# Nanobody mutations against a ParB/Sulfiredoxin domain-containing protein

The target was a ParB/Sulfiredoxin domain-containing protein from Planctomycetia.

Target sequence: MPALKKRTKAKRKKDKSSPAKKSKSKKIAKSSCPHCKGGAQTYRYLKGMYKFDVDLAHETVRDGRDPVELDRDDVDYCLDGCRIHEQHLDHVDTKYPGILAHCWYPLPDGTIAHGHALIDGNHRAARCRRDGIPYYAYLLTEEESRAVTLRSPDIEKILANVRPDTTQASTDES

Starting nanobody, the first baseline: EVQLVESGGGVVQPGGSLRLSCVASRINAYLGSVAWYRQTPGNQRDWLATISFFSITTYADSVKGRFTVSRDNAKNTVYLQMNSLRPEDTALYYCRDRATGYWGQGTLVTVSS

Co-folded model of the target and the binder:
């Protein structure tokens, strides 16, 4: 047991998102890498319920703010379920921070979960995790997060459709 | 340049509750992973709990079930909710940003009849 330190979720995120095929991938030049053809101008999150303007997010964080360091557990959290293209990892520049945006999602019990999306820098985070180096990301404010949001869940409409028999639950997930 | 500031300490009877707060002094300097510690006179600081930016938490055995660490990243604040307080919880409580290693000044918690 994590040294009796009781990590509350020393659980196992043992999924296999690790790409078994990295041992079969070979290096490819950055100029011929299909994933290096330019950054995405938008980022989709939660199966498309969110869409973020990444270009505007980059402009927003140019105000001299400091990034926050995300530790290994946070990087694992961000990358859970994320498709990482192993051949791209050697091409990303780990000195550039990612960008975190606030997001909100109504739960079936009528409460609202509050979380964060890593809307830029997921492959940089994966490389930092692989190479054991610190990963940093800028955090947008709530107002800034809304300003860069192109699509979000219609919380009012979703909550209006929640049946009264849905149990109110705490927002345990973030 | 970035300071951490703890608050919320005070005097409480056994069985009572307190909520401590930890903030960064500058709005553009966000807290990353934060750990709570406490110290009694003549002893080393004891680790109590850690919370990552995405609220992944761990606790020392001595406080598990009674203390809860949480955070509100919109307010750049980390909290330690302490319930079922005991006289042996009397200590100076500190938060620490694990990336920078900076400590706060501490906030005193006294549990006494």
């Amino acid at each position: 047991m994590p040294a009796l330190k009781k990590r509350t979720k020393a659980k196992r995120k043992k999924d296999k998102s690790s790409p078994a095929k990295k041992s079969k991938s070979k290096k490819i030049a950055k100029s011929s890498c299909p994933h290096c053809k330019g950054g995405a101008q938008t980022y989709r999150y939660l199966k498309g319920m969110y869409k973020f303007d990444v270009d505007l997010a980059h402009e927003t964080v140019r105000d001299g703010r400091d990034p926050v360091e995300l530790d290994r557990d946070d990087v694992d959290y961000c990358l859970d379920g994320c498709r990482i293209h192993e051949q791209h990892l050697d091409h990303v520049d780990t000195k550039y921070p990612g960008i975190l945006a606030h997001c909100w999602y109504p739960l079936p019990d009528g409460t609202i979960a509050h979380g964060h999306a890593l809307i830029d820098g997921n492959h940089r985070a994966a490389r930092c995790r692989r190479d054991g180096i610190p990963y940093y990301a800028y955090l947008l404010t709530e107002e800034e997060s809304r300003a860069v949001t192109l699509r979000s869940p219609d919380i009012e409409k979703i909550l209006a459709n929640v049946r009264p028999d849905t149990t109110q639950a705490s927002t345990d997930e973030s | 340049e970035v300071q951490l500031v703890e608050s919320g300490g005070g005097v409480v009877q056994p069985g009572g509750s307190l909520r401590l707060s930890c903030v960064a002094s500058r709005i553009n300097a966000y807290l990353g992973s934060v750990a709570w510690y406490r110290q009694t006179p003549g002893n080393q600081r004891d680790w109590l709990a850690t919370i990552s930016f995405f609220s992944i938490t761990t606790y020392a055995d001595s406080v598990k079930g009674r203390f809860t660490v949480s955070r509100d990243n919109a307010k750049n604040t980390v909290y330690l909710q302490m319930n079922s307080l005991r006289p042996e919880d009397t200590a100076l409580y500190y938060c620490r940003d694990r990336a920078t290693g900076y400590w706060g000044q501490g906030t005193l918690v006294t549990v006494s009849s």

Every structure and outcome below came from computation, and none was measured.

Step 1. Note on F53A and F54Y: the pair greatly weakened predicted affinity. In the baseline, these CDR2 phenylalanines covered a largely hydrophobic target patch including Val68, Leu70, Tyr77 and Leu100, while their backbones hydrogen-bonded to target Asp74. The variant could not be placed reliably. Removing one ring and adding a hydroxyl to the other may have spoiled the fit.

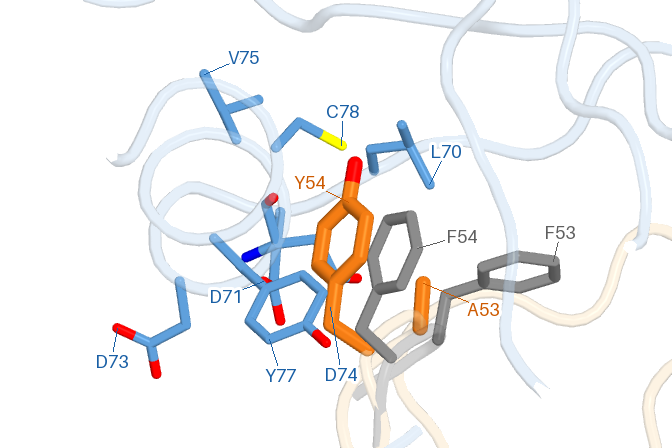
F53A and F54Y laid onto the baseline pose, with old side chains gray, new ones orange and target residues, including Leu70, Asp74 and Tyr77, blue. Throughout, dashed lines are the polar contacts of just the one model drawn; the text goes by what most predictions agree on, which may be fewer bonds.

Step 2. Carrying S52G, F53L and T58I in CDR2, the nanobody was predicted to bind far more weakly than the baseline. Binder Ser52 had hydrogen-bonded to target Asp74, while binder Thr58 had no stable contact. No dependable pose emerged. Losing the serine hydroxyl was a plausible cause, though inseparable from the other mutations.

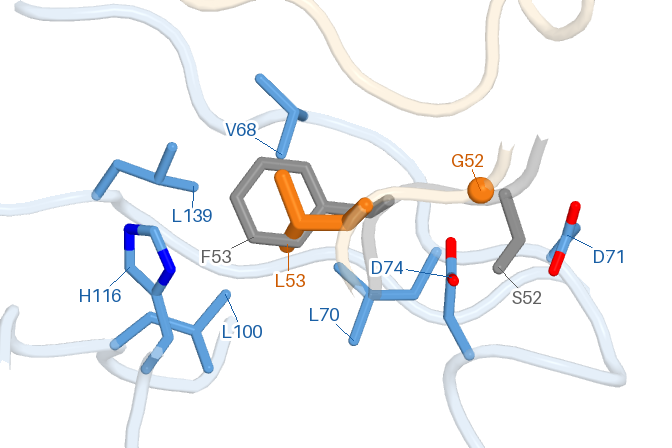
F53L and S52G with target Val68, Leu70 and Asp74.

Step 3. With S52T and I56F in CDR2, the modeled target was engaged better, and this became the baseline. Binder Thr52 kept the hydrogen bond to target Asp74 and added packing against Asp71. Binder Phe56 touched target Asp73, as isoleucine had, and also reached Tyr77. The extra methyl group, the aromatic ring or both may have helped.

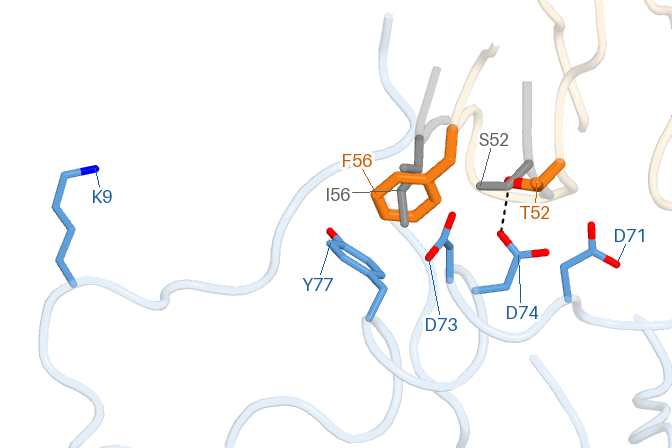
I56F and S52T with target Asp71, Asp73, Asp74 and Tyr77.

Step 4. When Y30K and A99I were modeled, the complex was destabilized relative to the baseline, and the pose shifted. In CDR1, Lys30 kept tyrosine's contact with target Val68 but lost Leu139, perhaps because a charged side chain suited that nonpolar surface poorly. In CDR3, Ile99 lost alanine's contact with target Glu69.

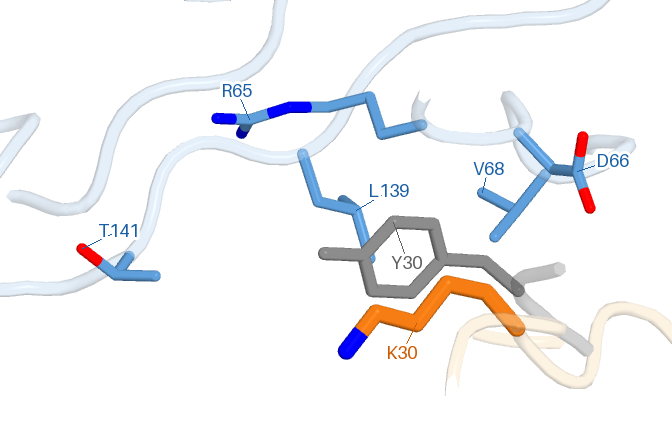
Y30K with target Asp66, Val68 and Leu139.

Step 5. The binder was changed by F54L and A99Q. Enhanced predicted binding followed, and both were kept. Binder Leu54 retained target Asp74 and His116 but gave up Leu70, Tyr77, Cys78 and Leu100. Binder Gln99 added a hydrogen bond to the backbone of target Glu69, and binder Phe56 gained contact with target Asp74. These gains may have outweighed the lost packing.

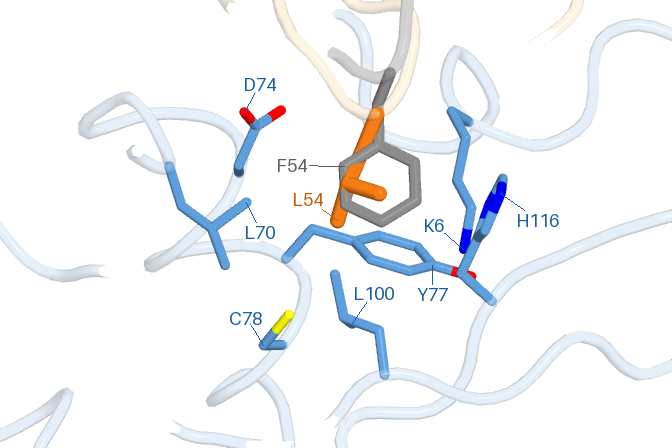
F54L with target Asp74, Tyr77 and His116.

Step 6. Note on T58E and R98K: they left predicted affinity about as it was, and the baseline stood. Binder position 58 had no lasting target contact either way. In CDR3, Lys98 reproduced arginine's salt bridge with target Asp71, suggesting that either positive side chain would serve.

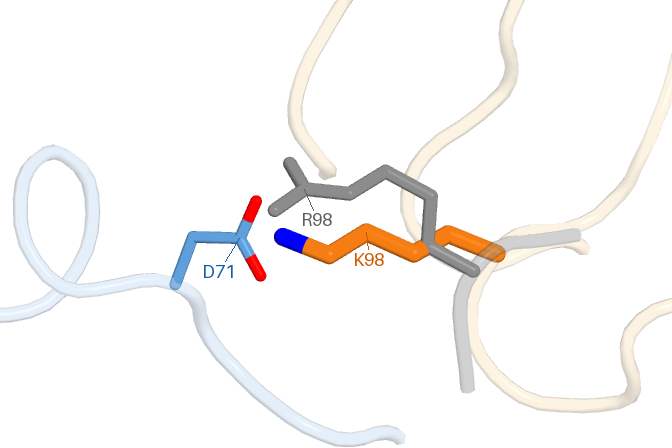
R98K with target Asp71.

Step 7. Carrying F53I, L54F and F56I, the nanobody was expected to be a weaker binder than the baseline. In a shifted pose, binder Ile53 kept target Val68 and Leu139 but lost Leu70 and Leu100, and binder Ile56 touched only target Asp73. Binder Phe54 regained target Tyr77, Cys78 and Leu100, which apparently did not compensate.

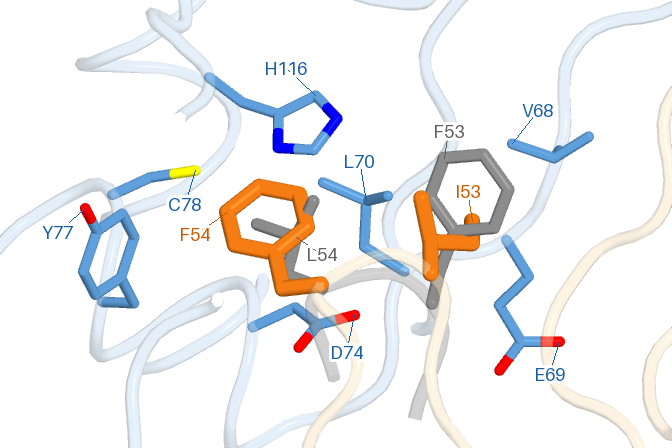
L54F and F53I with target Val68, Leu70, Tyr77 and Cys78.

Step 8. With Y30R and L54H in place, predicted engagement was far worse than the baseline's, and the pose was uncertain. Binder Tyr30 had rested on target Val68 and Leu139, and binder Leu54 on target Asp74 and His116. Both replacements were more polar, which may have been costly around the hydrophobic patch.

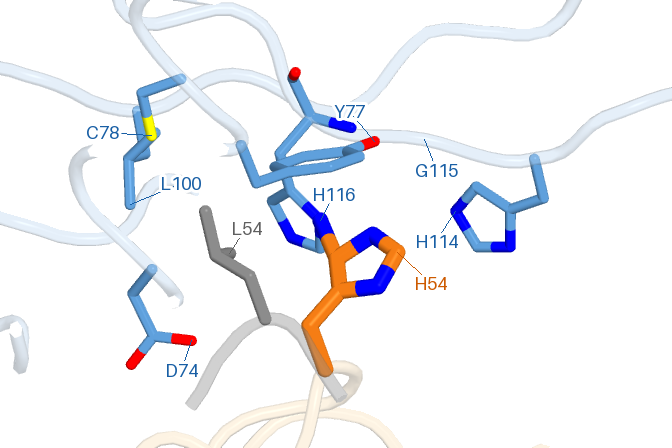
L54H with target Asp74, Tyr77 and His116.

Step 9. When F53I and L54Y were modeled, the complex was much less stable than the baseline's, with no trustworthy pose from which to read contacts. Each mutation had already appeared in a weaker variant. Isoleucine's branching near the backbone and tyrosine's bulk and hydroxyl may have fitted the patch poorly, but neither was tested alone.

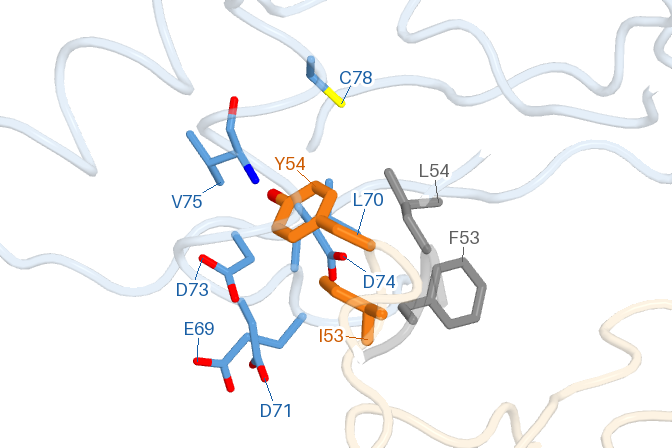
L54Y and F53I laid onto the baseline pose, with target Leu70, Asp74 and Cys78.

Step 10. The binder was changed by F53T, S55T and R98L. Predicted binding was severely impaired relative to the baseline, and no clear pose formed. Binder Ser55 had only grazed target Asp74. Likelier causes were the reduced hydrophobic surface at binder position 53 and the loss of the charge that had paired with target Asp71.

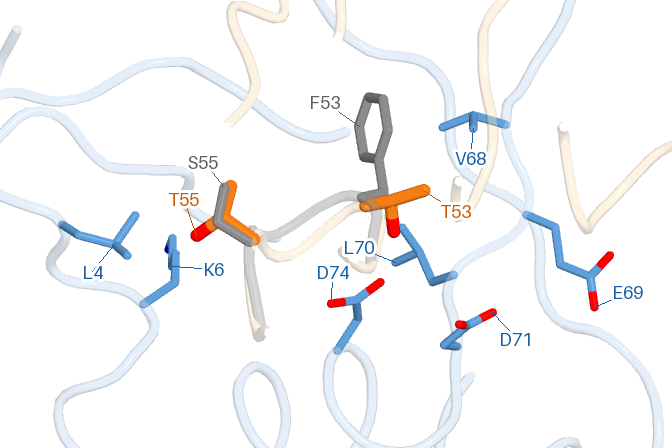
F53T and S55T laid onto the baseline pose, with target Val68, Leu70 and Asp74.

Step 11. Note on L54N and S55Y: they lowered predicted affinity far below the baseline's. The nanobody adopted a different pose in which both positions left target Asp74. Binder Asn54 hydrogen-bonded with target Tyr45, Tyr105 and His116, while binder Tyr55 lay against target Ala113 and His114. These new contacts seemed a poor substitute for the original arrangement.

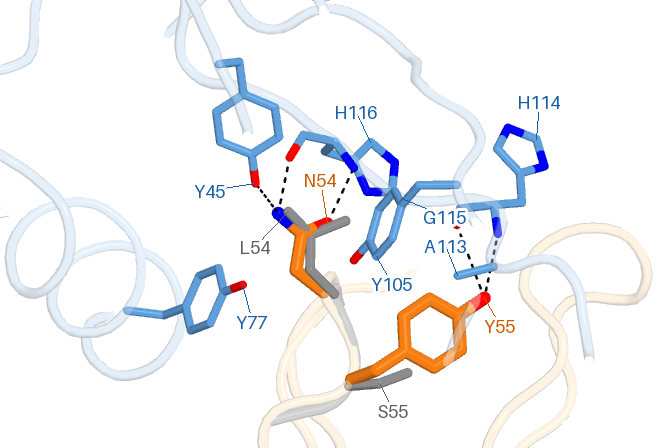
L54N and S55Y with target Tyr45, His114 and His116, the old binder laid onto the new pose.

Step 12. Carrying L54V, F56A and R98L, the nanobody was predicted to be a far weaker binder than the baseline, and its placement was unresolved. The mutations shortened the side chain against target His116, removed the ring against target Tyr77 and neutralized the partner of target Asp71. Any of these could have mattered.

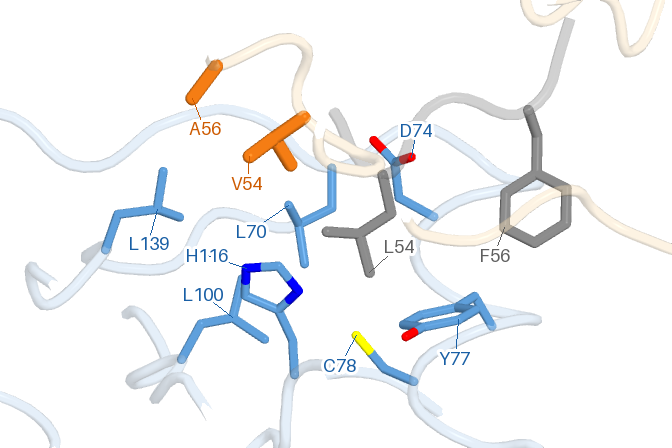
L54V and F56A with target Asp74, Tyr77 and His116.

Step 13. With Y30H, F53L and R98K in place, the target was engaged better in the prediction, giving a new baseline. Binder His30 and Lys98 preserved their predecessors' contacts. Binder Leu53 kept target Val68, Leu70 and the backbone bond to Asp74, but lost Leu100 and Leu139. The binder's framework Asn73 picked up target Leu139. The contacts did not clearly explain the gain.

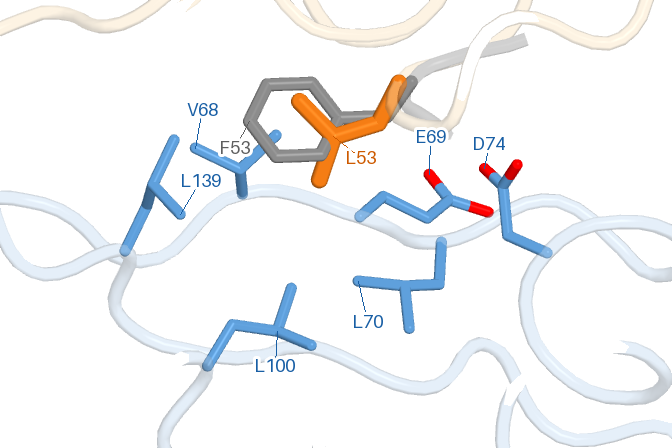
F53L with target Val68, Leu70, Leu100 and Leu139.

Step 14. When A29Y and T58E were modeled, the complex was stabilized, and both joined the baseline. In CDR1, Tyr29 brushed target Asp66, where alanine had made no consistent contact. Binder Glu58 still had no regular partner, and binder Asn73 lost a hydrogen bond to target His116. These changes left the improvement unexplained.

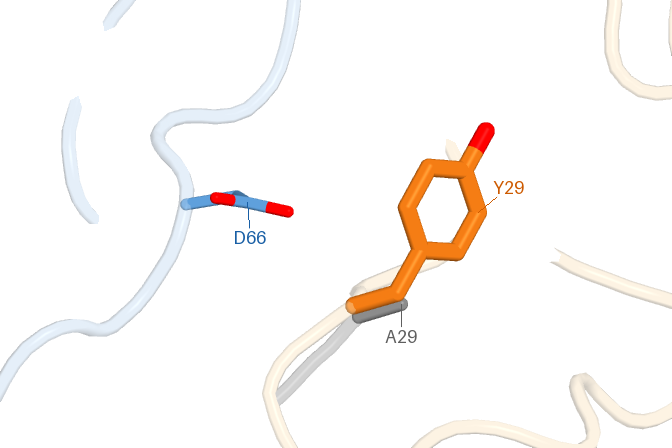
A29Y with target Asp66.

Step 15. The binder was changed by N28T, L31V and G32H in CDR1. Predicted binding fell well below the baseline's, a large impairment, and the pose moved. Binder Thr28 lost asparagine's packing on target Arg65 and its backbone bond with Asp66. Binder Val31 lost a faint contact with target Val68, and binder His32 remained peripheral. The disruption appeared to spread: binder Arg26 lost its salt bridge to target Asp66, and binder Leu53 and Asn73 left target Leu70 and Leu139, respectively.

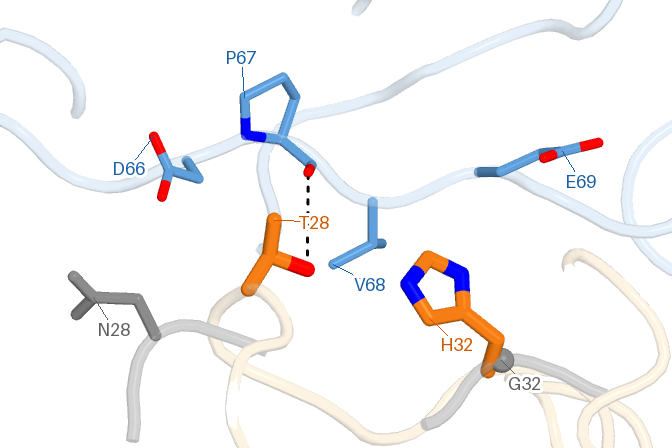
N28T and G32H with target Asp66, Val68 and Glu69, the old binder laid onto the new pose.

Step 16. Note on G32I and Q99T: they greatly weakened predicted affinity relative to the baseline, leaving no credible pose. Binder Gly32 had skimmed target Val68 and Glu69, and its small size or flexibility may have mattered. Binder Thr99 may also have been too short to make glutamine's hydrogen bond to the target Glu69 backbone.

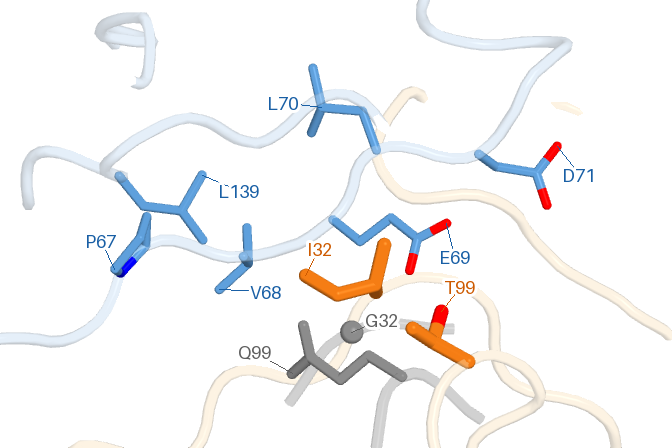
Q99T and G32I with target Val68, Glu69 and Leu70.

The best design was that of step 14, which was predicted to bind far better than the start and had a confidently modeled interface. It carried A29Y, Y30H, S52T, F53L, F54L, I56F, T58E, R98K and A99Q.

Final sequence: EVQLVESGGGVVQPGGSLRLSCVASRINYHLGSVAWYRQTPGNQRDWLATITLLSFTEYADSVKGRFTVSRDNAKNTVYLQMNSLRPEDTALYYCRDKQTGYWGQGTLVTVSS

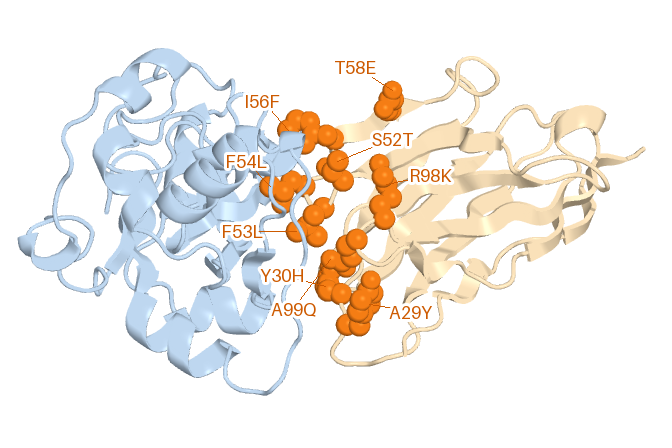
The whole final complex, with the target pale blue, the binder pale orange and side chains that differ from the start as orange spheres.

The predictions favored a CDR2 that combined hydrogen bonds to target Asp74 with nonpolar packing around it. That meant a small hydroxyl-bearing side chain at binder position 52, leucine or phenylalanine at 53 and 54, and an aromatic ring at 56 against target Tyr77. The best design had leucine at both 53 and 54, so more packing there was not necessarily better.

Around this core, they favored binder Arg26 and Asn28 along target Arg65 and Asp66, histidine or tyrosine at binder position 30 over target Val68 and Leu139, and binder Gln99 reaching the backbone of target Glu69. The binder's framework Asn73 and Ala74 added packing on target Leu139 and Glu142. Every baseline kept a positive charge at binder position 98, although its salt bridge to target Asp71 was not among the final design's main contacts.

The predictions disfavored variants with alanine, threonine or isoleucine at binder position 53, polar residues or valine at 54, lysine or arginine at 30, leucine at 98, or bulk in place of Gly32. Because mutations always came in groups, these preferences remained inferences about individual positions.